User: The target is a bacterial tRNA (guanine-N(1)-)-methyltransferase.

Target sequence: MNFEVLTLFPRSLEPIFQSSILGRASAKGIISINCTDIRDYTLDKHRRVDDAPYGGGYGMVMMCQPVVDCIRDVKKRLSGTTRVIYMSPQGGLFNQKKAEELSKYDNLILLCGHYEGIDERIIELEIDEELSVGNYVLTGGELPAAIVVDSVSRLIDGVLPSSECYSEESLQNGLLEHPQYTRPRVFEGLSVPEILINGDHAKQKKWKEEQSRLRTEKKRPDLLVNTEINDEQSEEKKQ

Starting binder sequence: SDRQMRIDAIEEEIAENTRKVQRFQEKLAEAGNGAEGQEIKAALRRRIGELQARIAELQRPLAAVRQ

Predicted starting complex, target first:
């Protein structure tokens, strides 16, 4: 699987992509991660990629020409299926299900915006999907792009040591992980649950499944399959 | 399966490009008949042609994966 990150700051991402699991997966040829400098596509003599917005206001907007030319040039070098994604707070929220959907493509092109954003015509011409990593504004799309690369890469066979087991525990049920414990058995008067140290693997599995459900209900009820039903019931009670 | 995953990705790219063609065909119908309108129509027709060529290009790998 190939990732093409289009950015004004390619060096800011290199340490992330060259480290640990991603670095090893790239070295094995399981994934490929390339950063492209959008400034290399500007026709401006001063290497500008931004200009003042029509309609006034403060700040700058990324121009069509360098961004569109960058996307199209990268696309020409690719074979197989491709999805072009703009990292934007206006997009749908990125989650594990979206990571699974994106893992089906041969190529992801991840556009990192800066300034007040990109010219809307870039979206109309070349963007297939906008993605958000949360309801907050960042200085640029680079950290969101790194989140997408990291989370999608973990789904590619051979990237993680036990990706099959991890995929089944974390991805298929949409629940929070069960509580985790390691040595020592007692820390400051707090003990590891006896069920985890008694060697009954069948009971341990049931306990893990129950704890996963209970933690999700308490900490992240929005992840539950029945969240929409609960929201409707709450709305009805308010009336 | 890997086979169904490849089918899904190809079909989704075809679907996205088809939606873009439809959107640009609507813009084409809205463009005026003056000199500026004819320039807009020419650009839209070229872009529609490129997208249709990509959709056609994707049919071969889709047929191959479905075998």
């Amino acid at each position: 699987m190939n990732f093409e990150v289009l950015t004004l700051f390619p060096r800011s991402l290199e340490p992330i992509f060259q480290s640990s699991i991603l670095g090893r997966a790239s070295a094995k040829g399981i994934i490929s991660i390339n950063c492209t400098d959008i400034r290399d596509y500007t026709l401006d003599k001063h290497r500008r990629v931004d200009d003042a917005p029509y309609g006034g206001g403060y700040g700058m907007v990324m121009m069509c020409q360098p961004v569109v030319d960058c996307i199209r040039d990268v696309k020409k070098r690719l074979s197989g299926t491709t999805r072009v994604i703009y990292m934007s707070p206006q997009g749908g929220l990125f989650n594990q299900k979206k990571a699974e959907e994106l893992s089906k493509y041969d190529n992801l092109i991840l556009l990192c915006g800066h300034y007040e954003g990109i010219d809307e015509r870039i979206i109309e011409l070349e963007i297939d999907e906008e993605l958000s990593v949360g309801n907050y504004v960042l200085t640029g799309g680079e950290l969101p792009a790194a989140i997408v690369v990291d989370s999608v890469s973990r789904l590619i066979d051979g990237v993680l040591p036990s990706s099959e087991c991890y995929s089944e525990e974390s991805l298929q049920n949409g629940l929070l992980e069960h509580p985790q414990y390691t040595r020592p058995r007692v820390f400051e008067g707090l003990s590891v649950p006896e069920i985890l140290i008694n060697g009954d693997h069948a009971k341990q599995k049931k306990w893990k499944e129950e704890q996963s459900r209970l933690r999700t209900e308490k900490k992240r009820p929005d992840l539950l399959v029945n969240t929409e039903i609960n929201d409707e019931q709450s709305e009805e009670k308010k009336q | 399966s890997d086979r169904q995953m490849r089918i899904d990705a190809i079909e989704e790219e075809i679907a996205e490009n088809t939606r873009k063609v439809q959107r640009f065909q609507e813009k084409l119908a809205e463009a005026g008949n003056g000199a500026e309108g004819q320039e807009i129509k020419a650009a839209l027709r070229r872009r529609i042609g490129e997208l249709q060529a990509r959709i056609a290009e994707l049919q071969r790998p889709l047929a191959a994966v479905r075998q």

Reply: Every structure and outcome here comes from a computational prediction, and none from a laboratory measurement.

User: What does Glu16Thr do in the binder's first helix?

Reply: This variant is predicted to bind more tightly. Glu16 lies against the target's Asp128, putting two negative charges close together. Threonine still rests on Asp128, but it is neutral and forms a hydrogen bond with target Arg83. The binder's Glu12 also settles against target Tyr105. Exchanging a repulsion for a hydrogen bond probably explains the gain, and the variant becomes the parent sequence, on which further substitutions are made.

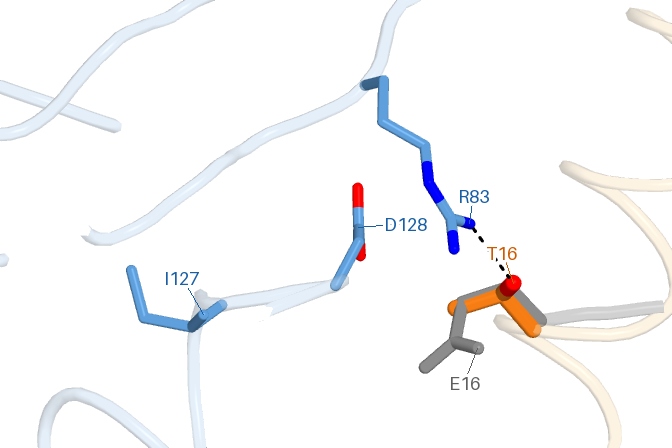
Glu16Thr beside target Arg83, Ile127 and Asp128, with the old side chain in gray, the new one in orange and target residues in blue. Dashes in these pictures mark polar contacts in a single prediction; only those that persist from model to model count as bonds in the text.

User: What about Ala9Asn together with Phe24Arg?

Reply: The pair is predicted to be severely damaging and is dropped. In the parent sequence, both first-helix residues make packing contacts, Ala9 with target Thr81, Lys104 and Tyr105, and Phe24 with target Leu125. The variant cannot be placed reliably on the target, so its contacts are unknown. Asparagine may crowd the alanine's site, and charged arginine may suit leucine poorly, but either could be responsible.

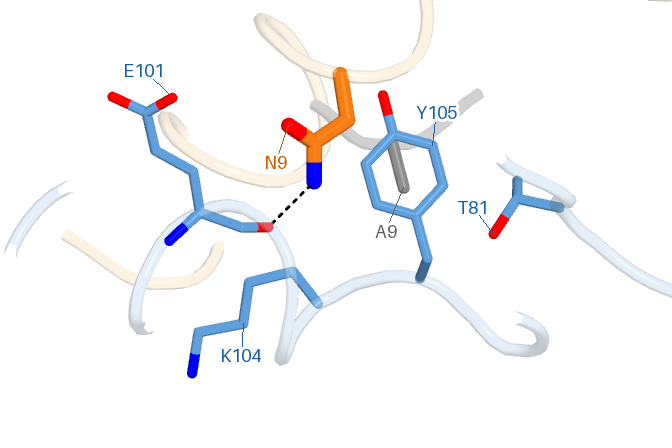
Ala9Asn with target Thr81, Glu101, Lys104 and Tyr105.

User: How does Phe24Leu fare alone?

Reply: Predicted affinity is far lower, so Phe24 stays. No dependable bound arrangement emerges for this variant. Since leucine is also hydrophobic, a greasy side chain seems insufficient here. The contact with target Leu125 may need the reach and broad face of the aromatic ring.

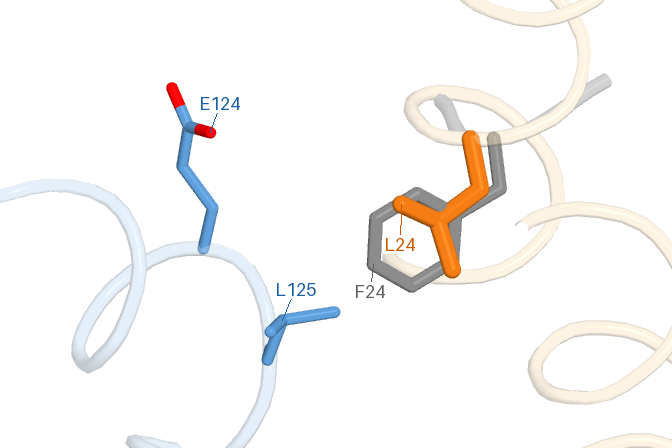
Phe24Leu next to target Glu124 and Leu125.

User: And Glu13Asn, in the same helix?

Reply: By the model, this variant is much less likely to bind, and it is set aside. Glu13 hydrogen-bonds to the backbone of target Thr82, whereas with asparagine the binder's position is too uncertain to assign contacts. Asparagine can form hydrogen bonds too, but it is shorter and uncharged, so it may fail to reach or hold that backbone.

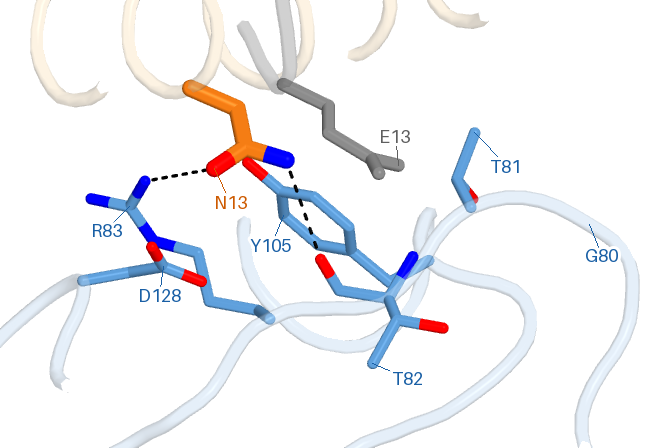
Glu13Asn with nearby target residues, including Thr81, Thr82 and Arg83.

User: What happens with Met5Tyr?

Reply: It is predicted to bind more weakly, and the parent sequence is unchanged. Near the start of the first helix, methionine and tyrosine both lean on target Lys104, so the contacts do not explain the difference. A rigid ring may simply be harder to accommodate than a flexible chain.

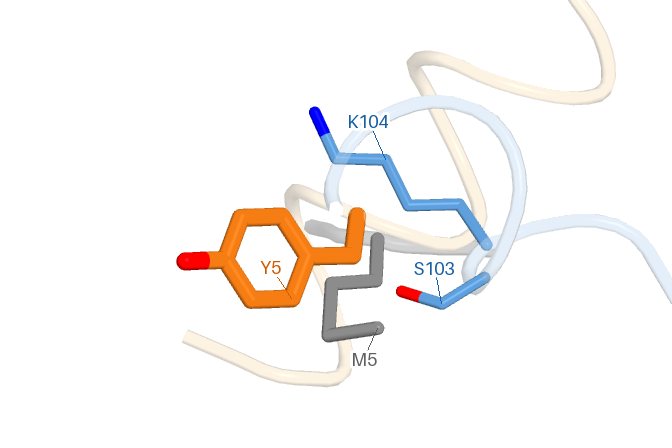
Met5Tyr beside target Ser103 and Lys104.

User: Suppose Asp2Lys is combined with Arg47Lys?

Reply: That combination is predicted to be advantageous, and both substitutions enter the parent sequence. Asp2, at the tip of the first helix, has no stable partner, while Lys2 forms a salt bridge with target Asp157.

In the second helix, Lys47 preserves the arginine's salt bridge with target Glu126 and its hydrogen bond to the backbone of target Leu125, and adds packing against that leucine. It remains near the target's positive Arg72 but is no longer close to target Lys75. Charge matching looks better at both sites, and this variant alone cannot apportion the credit.

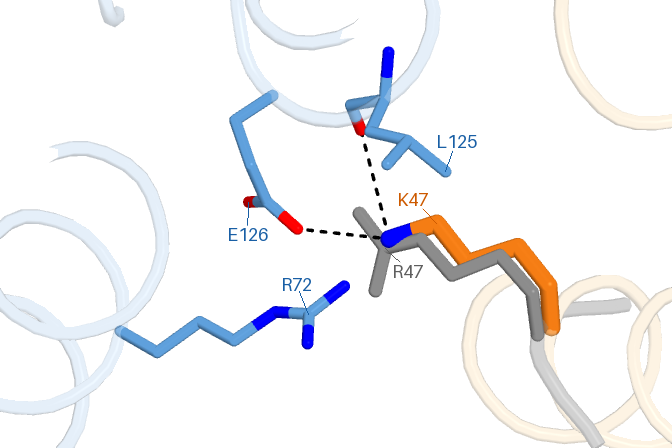
Arg47Lys with target Arg72, Leu125 and Glu126.

User: What comes of Arg6Gln with Arg54Ala?

Reply: Predicted affinity falls sharply, so both arginines are retained. Arg6, in the first helix, forms a salt bridge with target Asp106, and Arg54, in the second, hydrogen-bonds to the backbone of target Gly80. Glutamine lacks the charge for the former, and alanine's side chain cannot make the latter. The model finds no trustworthy complex, and the two effects cannot be separated.

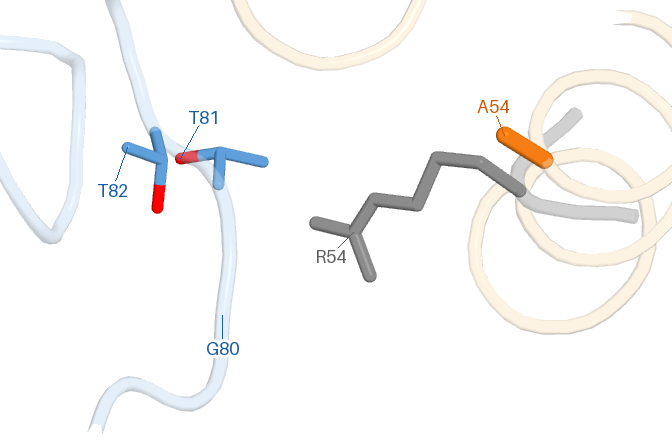
Arg54Ala near target Gly80, Thr81 and Thr82.

User: And Arg6Lys with Glu57Gln?

Reply: These are predicted to be tolerated, with little change, and are not carried forward. Lys6 loses the salt bridge to target Asp106 and finds no lasting replacement. Position 57, in the second helix, has no consistent contact with either side chain. The bridge therefore seems dispensable, which casts suspicion on Arg54Ala in the previous variant, although glutamine at position 6 could behave differently from lysine.

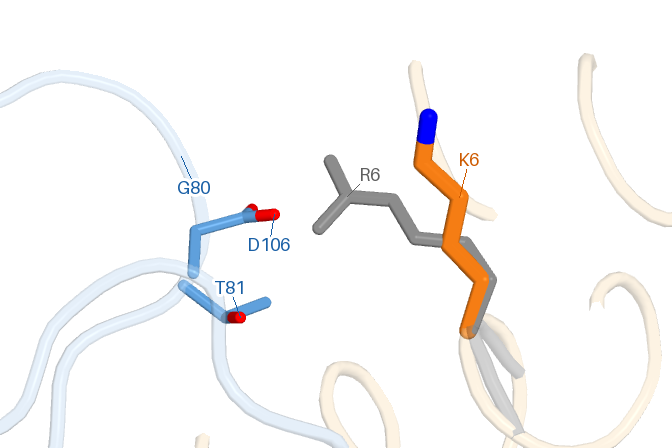
Arg6Lys with target Gly80, Thr81 and Asp106.

User: How does Met5Asp compare with the parent sequence?

Reply: Its predicted affinity is higher, and Asp5 is adopted. Aspartate lies against target Lys104 as methionine does, so the contacts give no clear reason. A short, negative side chain plausibly suits the neighborhood of a positive lysine, though no salt bridge between them appears in this variant.

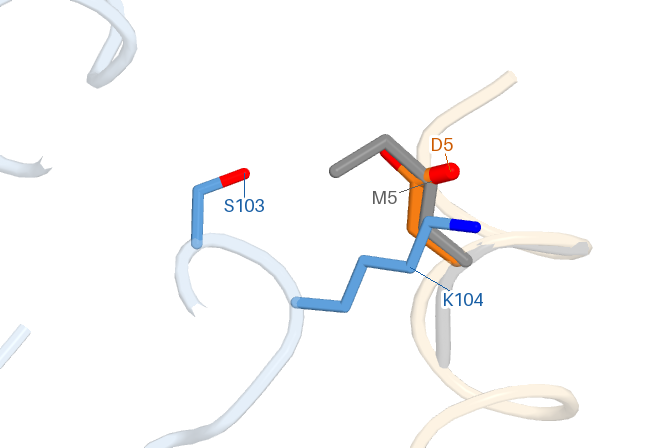
Met5Asp alongside target Ser103 and Lys104.

User: From there, what does Asp5Tyr do?

Reply: The substitution is predicted to be damaging, so aspartate remains. Tyrosine keeps the contact with target Lys104, but farther along the helix the binder's Lys20 loses a hydrogen bond to the backbone of target Ile127. Tyrosine now trails both methionine and aspartate, perhaps because its bulk alters how the helix sits.

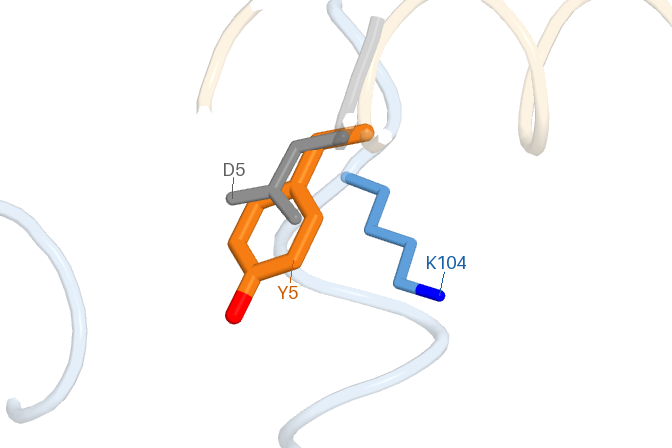
Asp5Tyr and target Lys104.

User: What is the effect of Thr16Ser?

Reply: The variant is less likely to bind, by the model, and Thr16 is kept. Threonine hydrogen-bonds to target Arg83 and rests against target Asp128. Serine trades those contacts for a hydrogen bond to Asp128, while the binder's Asp5 gains a salt bridge with target Lys104. These additions apparently do not compensate. Threonine's extra methyl group may both supply packing and orient the hydroxyl toward Arg83.

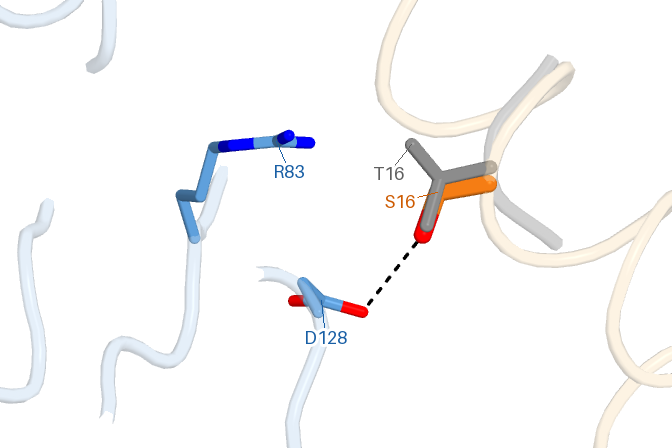
Thr16Ser with target Arg83 and Asp128.

User: What about Ala9Gly?

Reply: It is predicted to bind far more weakly and is discarded. Alanine's methyl group nestles among target Thr81, Lys104 and Tyr105, whereas glycine only grazes them. Removing the methyl probably leaves a gap, and glycine's flexibility may also destabilize the first helix.

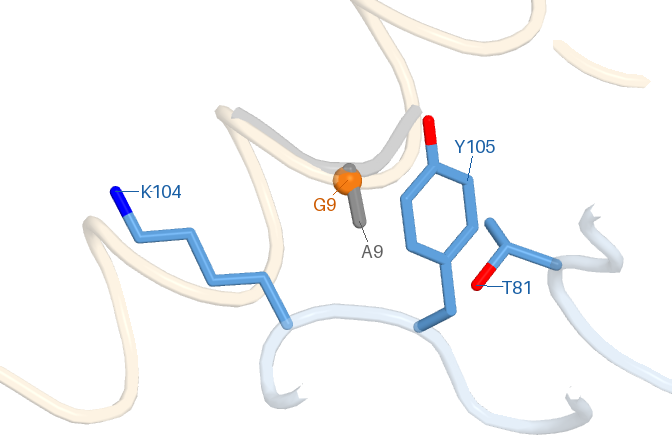
Ala9Gly among target Thr81, Lys104 and Tyr105.

User: How does Pro61Met turn out, in the second helix?

Reply: The model makes this variant more likely to bind, and it becomes the parent sequence. Proline has no persistent contact with the target, while the longer methionine reaches target Gly80 and packs there. Glycine leaves its backbone accessible, which may suit a flexible, nonpolar partner. Replacing proline could also make the helix more regular.

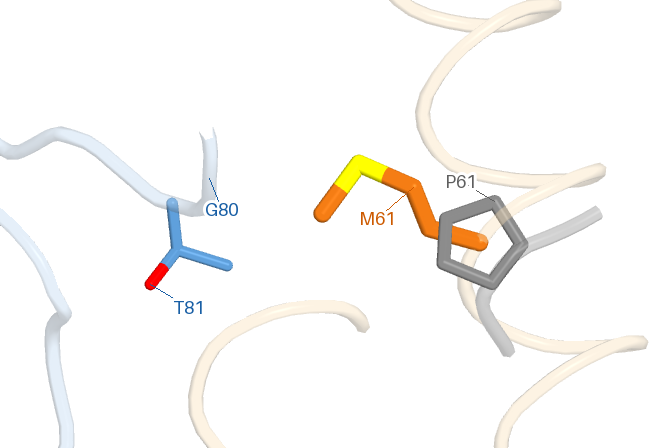
Pro61Met near target Gly80 and Thr81.

User: What does reversing a charge with Lys47Glu do?

Reply: Predicted affinity is about the same, and the parent sequence keeps lysine. Lys47 pairs with target Glu126 while sitting near the like-charged target Arg72. Glutamate inverts this, forming a salt bridge with Arg72 while lying near Glu126. It still packs against target Leu125, though the backbone hydrogen bond is gone. With opposite target charges on either side, attraction and repulsion may roughly cancel for either residue.

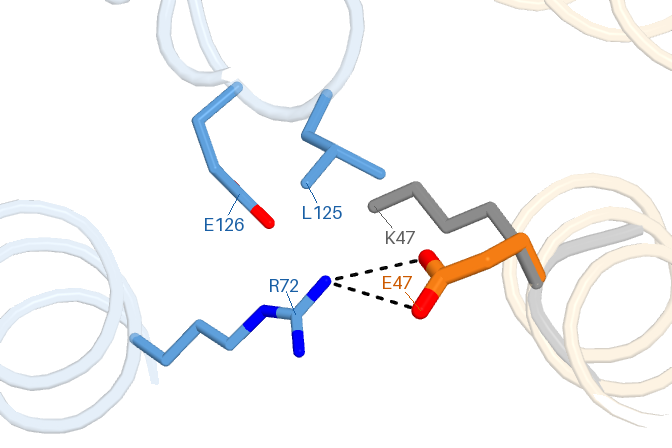
Lys47Glu beside target Arg72, Leu125 and Glu126.

User: And Lys47Arg?

Reply: The return to arginine is predicted to be tolerated, with no clear difference, so lysine again stays. Arginine keeps the salt bridge with target Glu126, the hydrogen bond to the backbone of target Leu125 and the proximity to target Arg72, but loses the packing on Leu125. Because undoing Arg47Lys matters so little here, the earlier paired gain probably comes mainly from Asp2Lys.

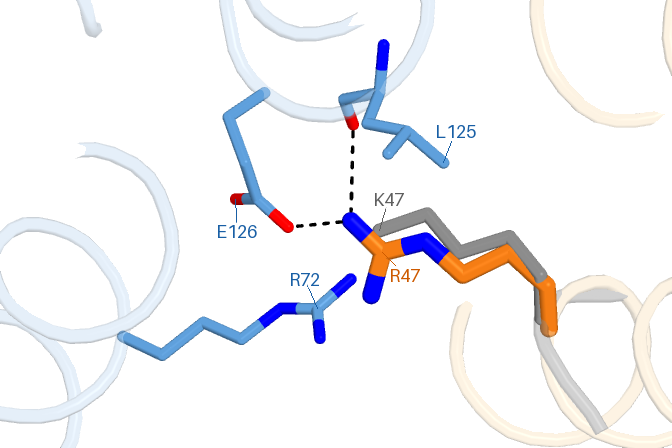
Lys47Arg with target Arg72, Leu125 and Glu126.

User: What happens with Glu12Asp, in the first helix?

Reply: It is predicted to bind about as tightly as the parent sequence and is not adopted. Glu12 forms a salt bridge with target Arg83 and lies against target Tyr105, while the shorter aspartate scarcely reaches either. The contacts do not account for the unchanged outcome, unless they contribute little to begin with.

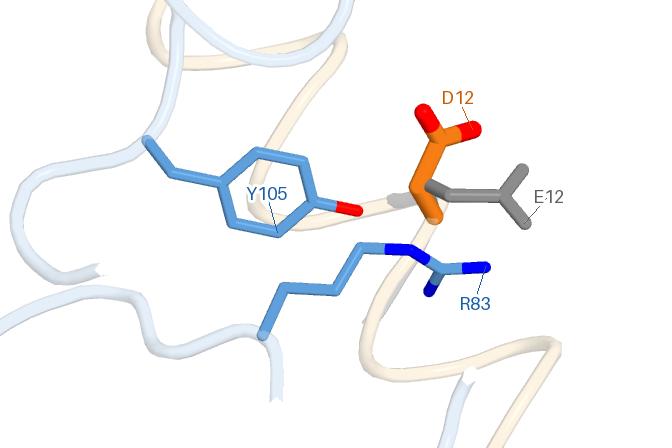
Glu12Asp next to target Arg83 and Tyr105.

User: How do Asp5Trp and Glu13Leu fare together?

Reply: They are predicted to be highly damaging, and neither is kept. Trp5 still contacts target Lys104. Leu13 lies against target Thr81, Thr82 and Tyr105, but its side chain cannot make glutamate's hydrogen bond to the Thr82 backbone.

Other contacts shift too. The binder loses the salt bridge from Lys2 to target Asp157, the packing of Glu12 on target Tyr105 and the hydrogen bond from Arg23 to the backbone of target Glu124. In exchange, its Asp8 packs against target Lys104 and its Lys27 forms a salt bridge with Glu124. Earlier variants disfavor both a ring at position 5 and a replacement for Glu13, so either substitution, or both, may be at fault.

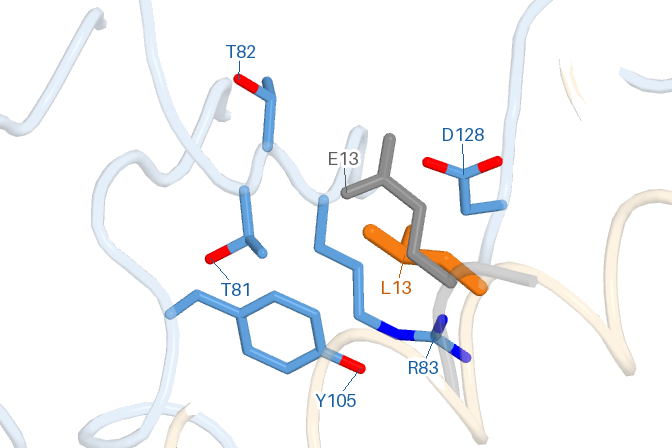
Glu13Leu with surrounding target residues, including Thr81, Thr82 and Tyr105.

User: Which design comes out best overall?

Reply: It is the one carrying Asp2Lys, Met5Asp, Glu16Thr, Arg47Lys and Pro61Met. It is predicted to bind far more tightly than the starting binder, and its interface is modelled with confidence.

Final binder sequence: SKRQDRIDAIEEEIATNTRKVQRFQEKLAEAGNGAEGQEIKAALRRKIGELQARIAELQRMLAAVRQ

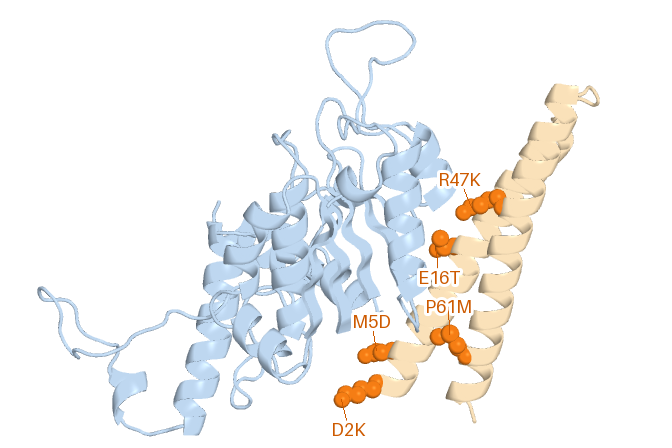
The final complex, with the target in pale blue, the binder in pale orange and the side chains that differ from the start as orange spheres.

User: What does this target want from a binder?

Reply: The predictions favor an interface carried mainly by the binder's first helix. They call for a small alanine at position 9 against target Thr81, Lys104 and Tyr105, a glutamate at 13 to reach the backbone of target Thr82, and a phenylalanine ring at 24 on target Leu125. Position 16 does best with threonine, neutral beside target Asp128 and able to hydrogen-bond to target Arg83.

Around that core, they favor aspartate at 5, methionine at 61 and probably lysine at 2, facing target Asp157. The binder's Arg54 is prudent to retain, although its role is not isolated. Position 47 accepts lysine, arginine or glutamate, and position 12 accepts either acidic residue.

The predictions argue against glycine at 9, asparagine at 13 and leucine at 24 most strongly, and also against tyrosine at 5 and glutamate or serine at 16.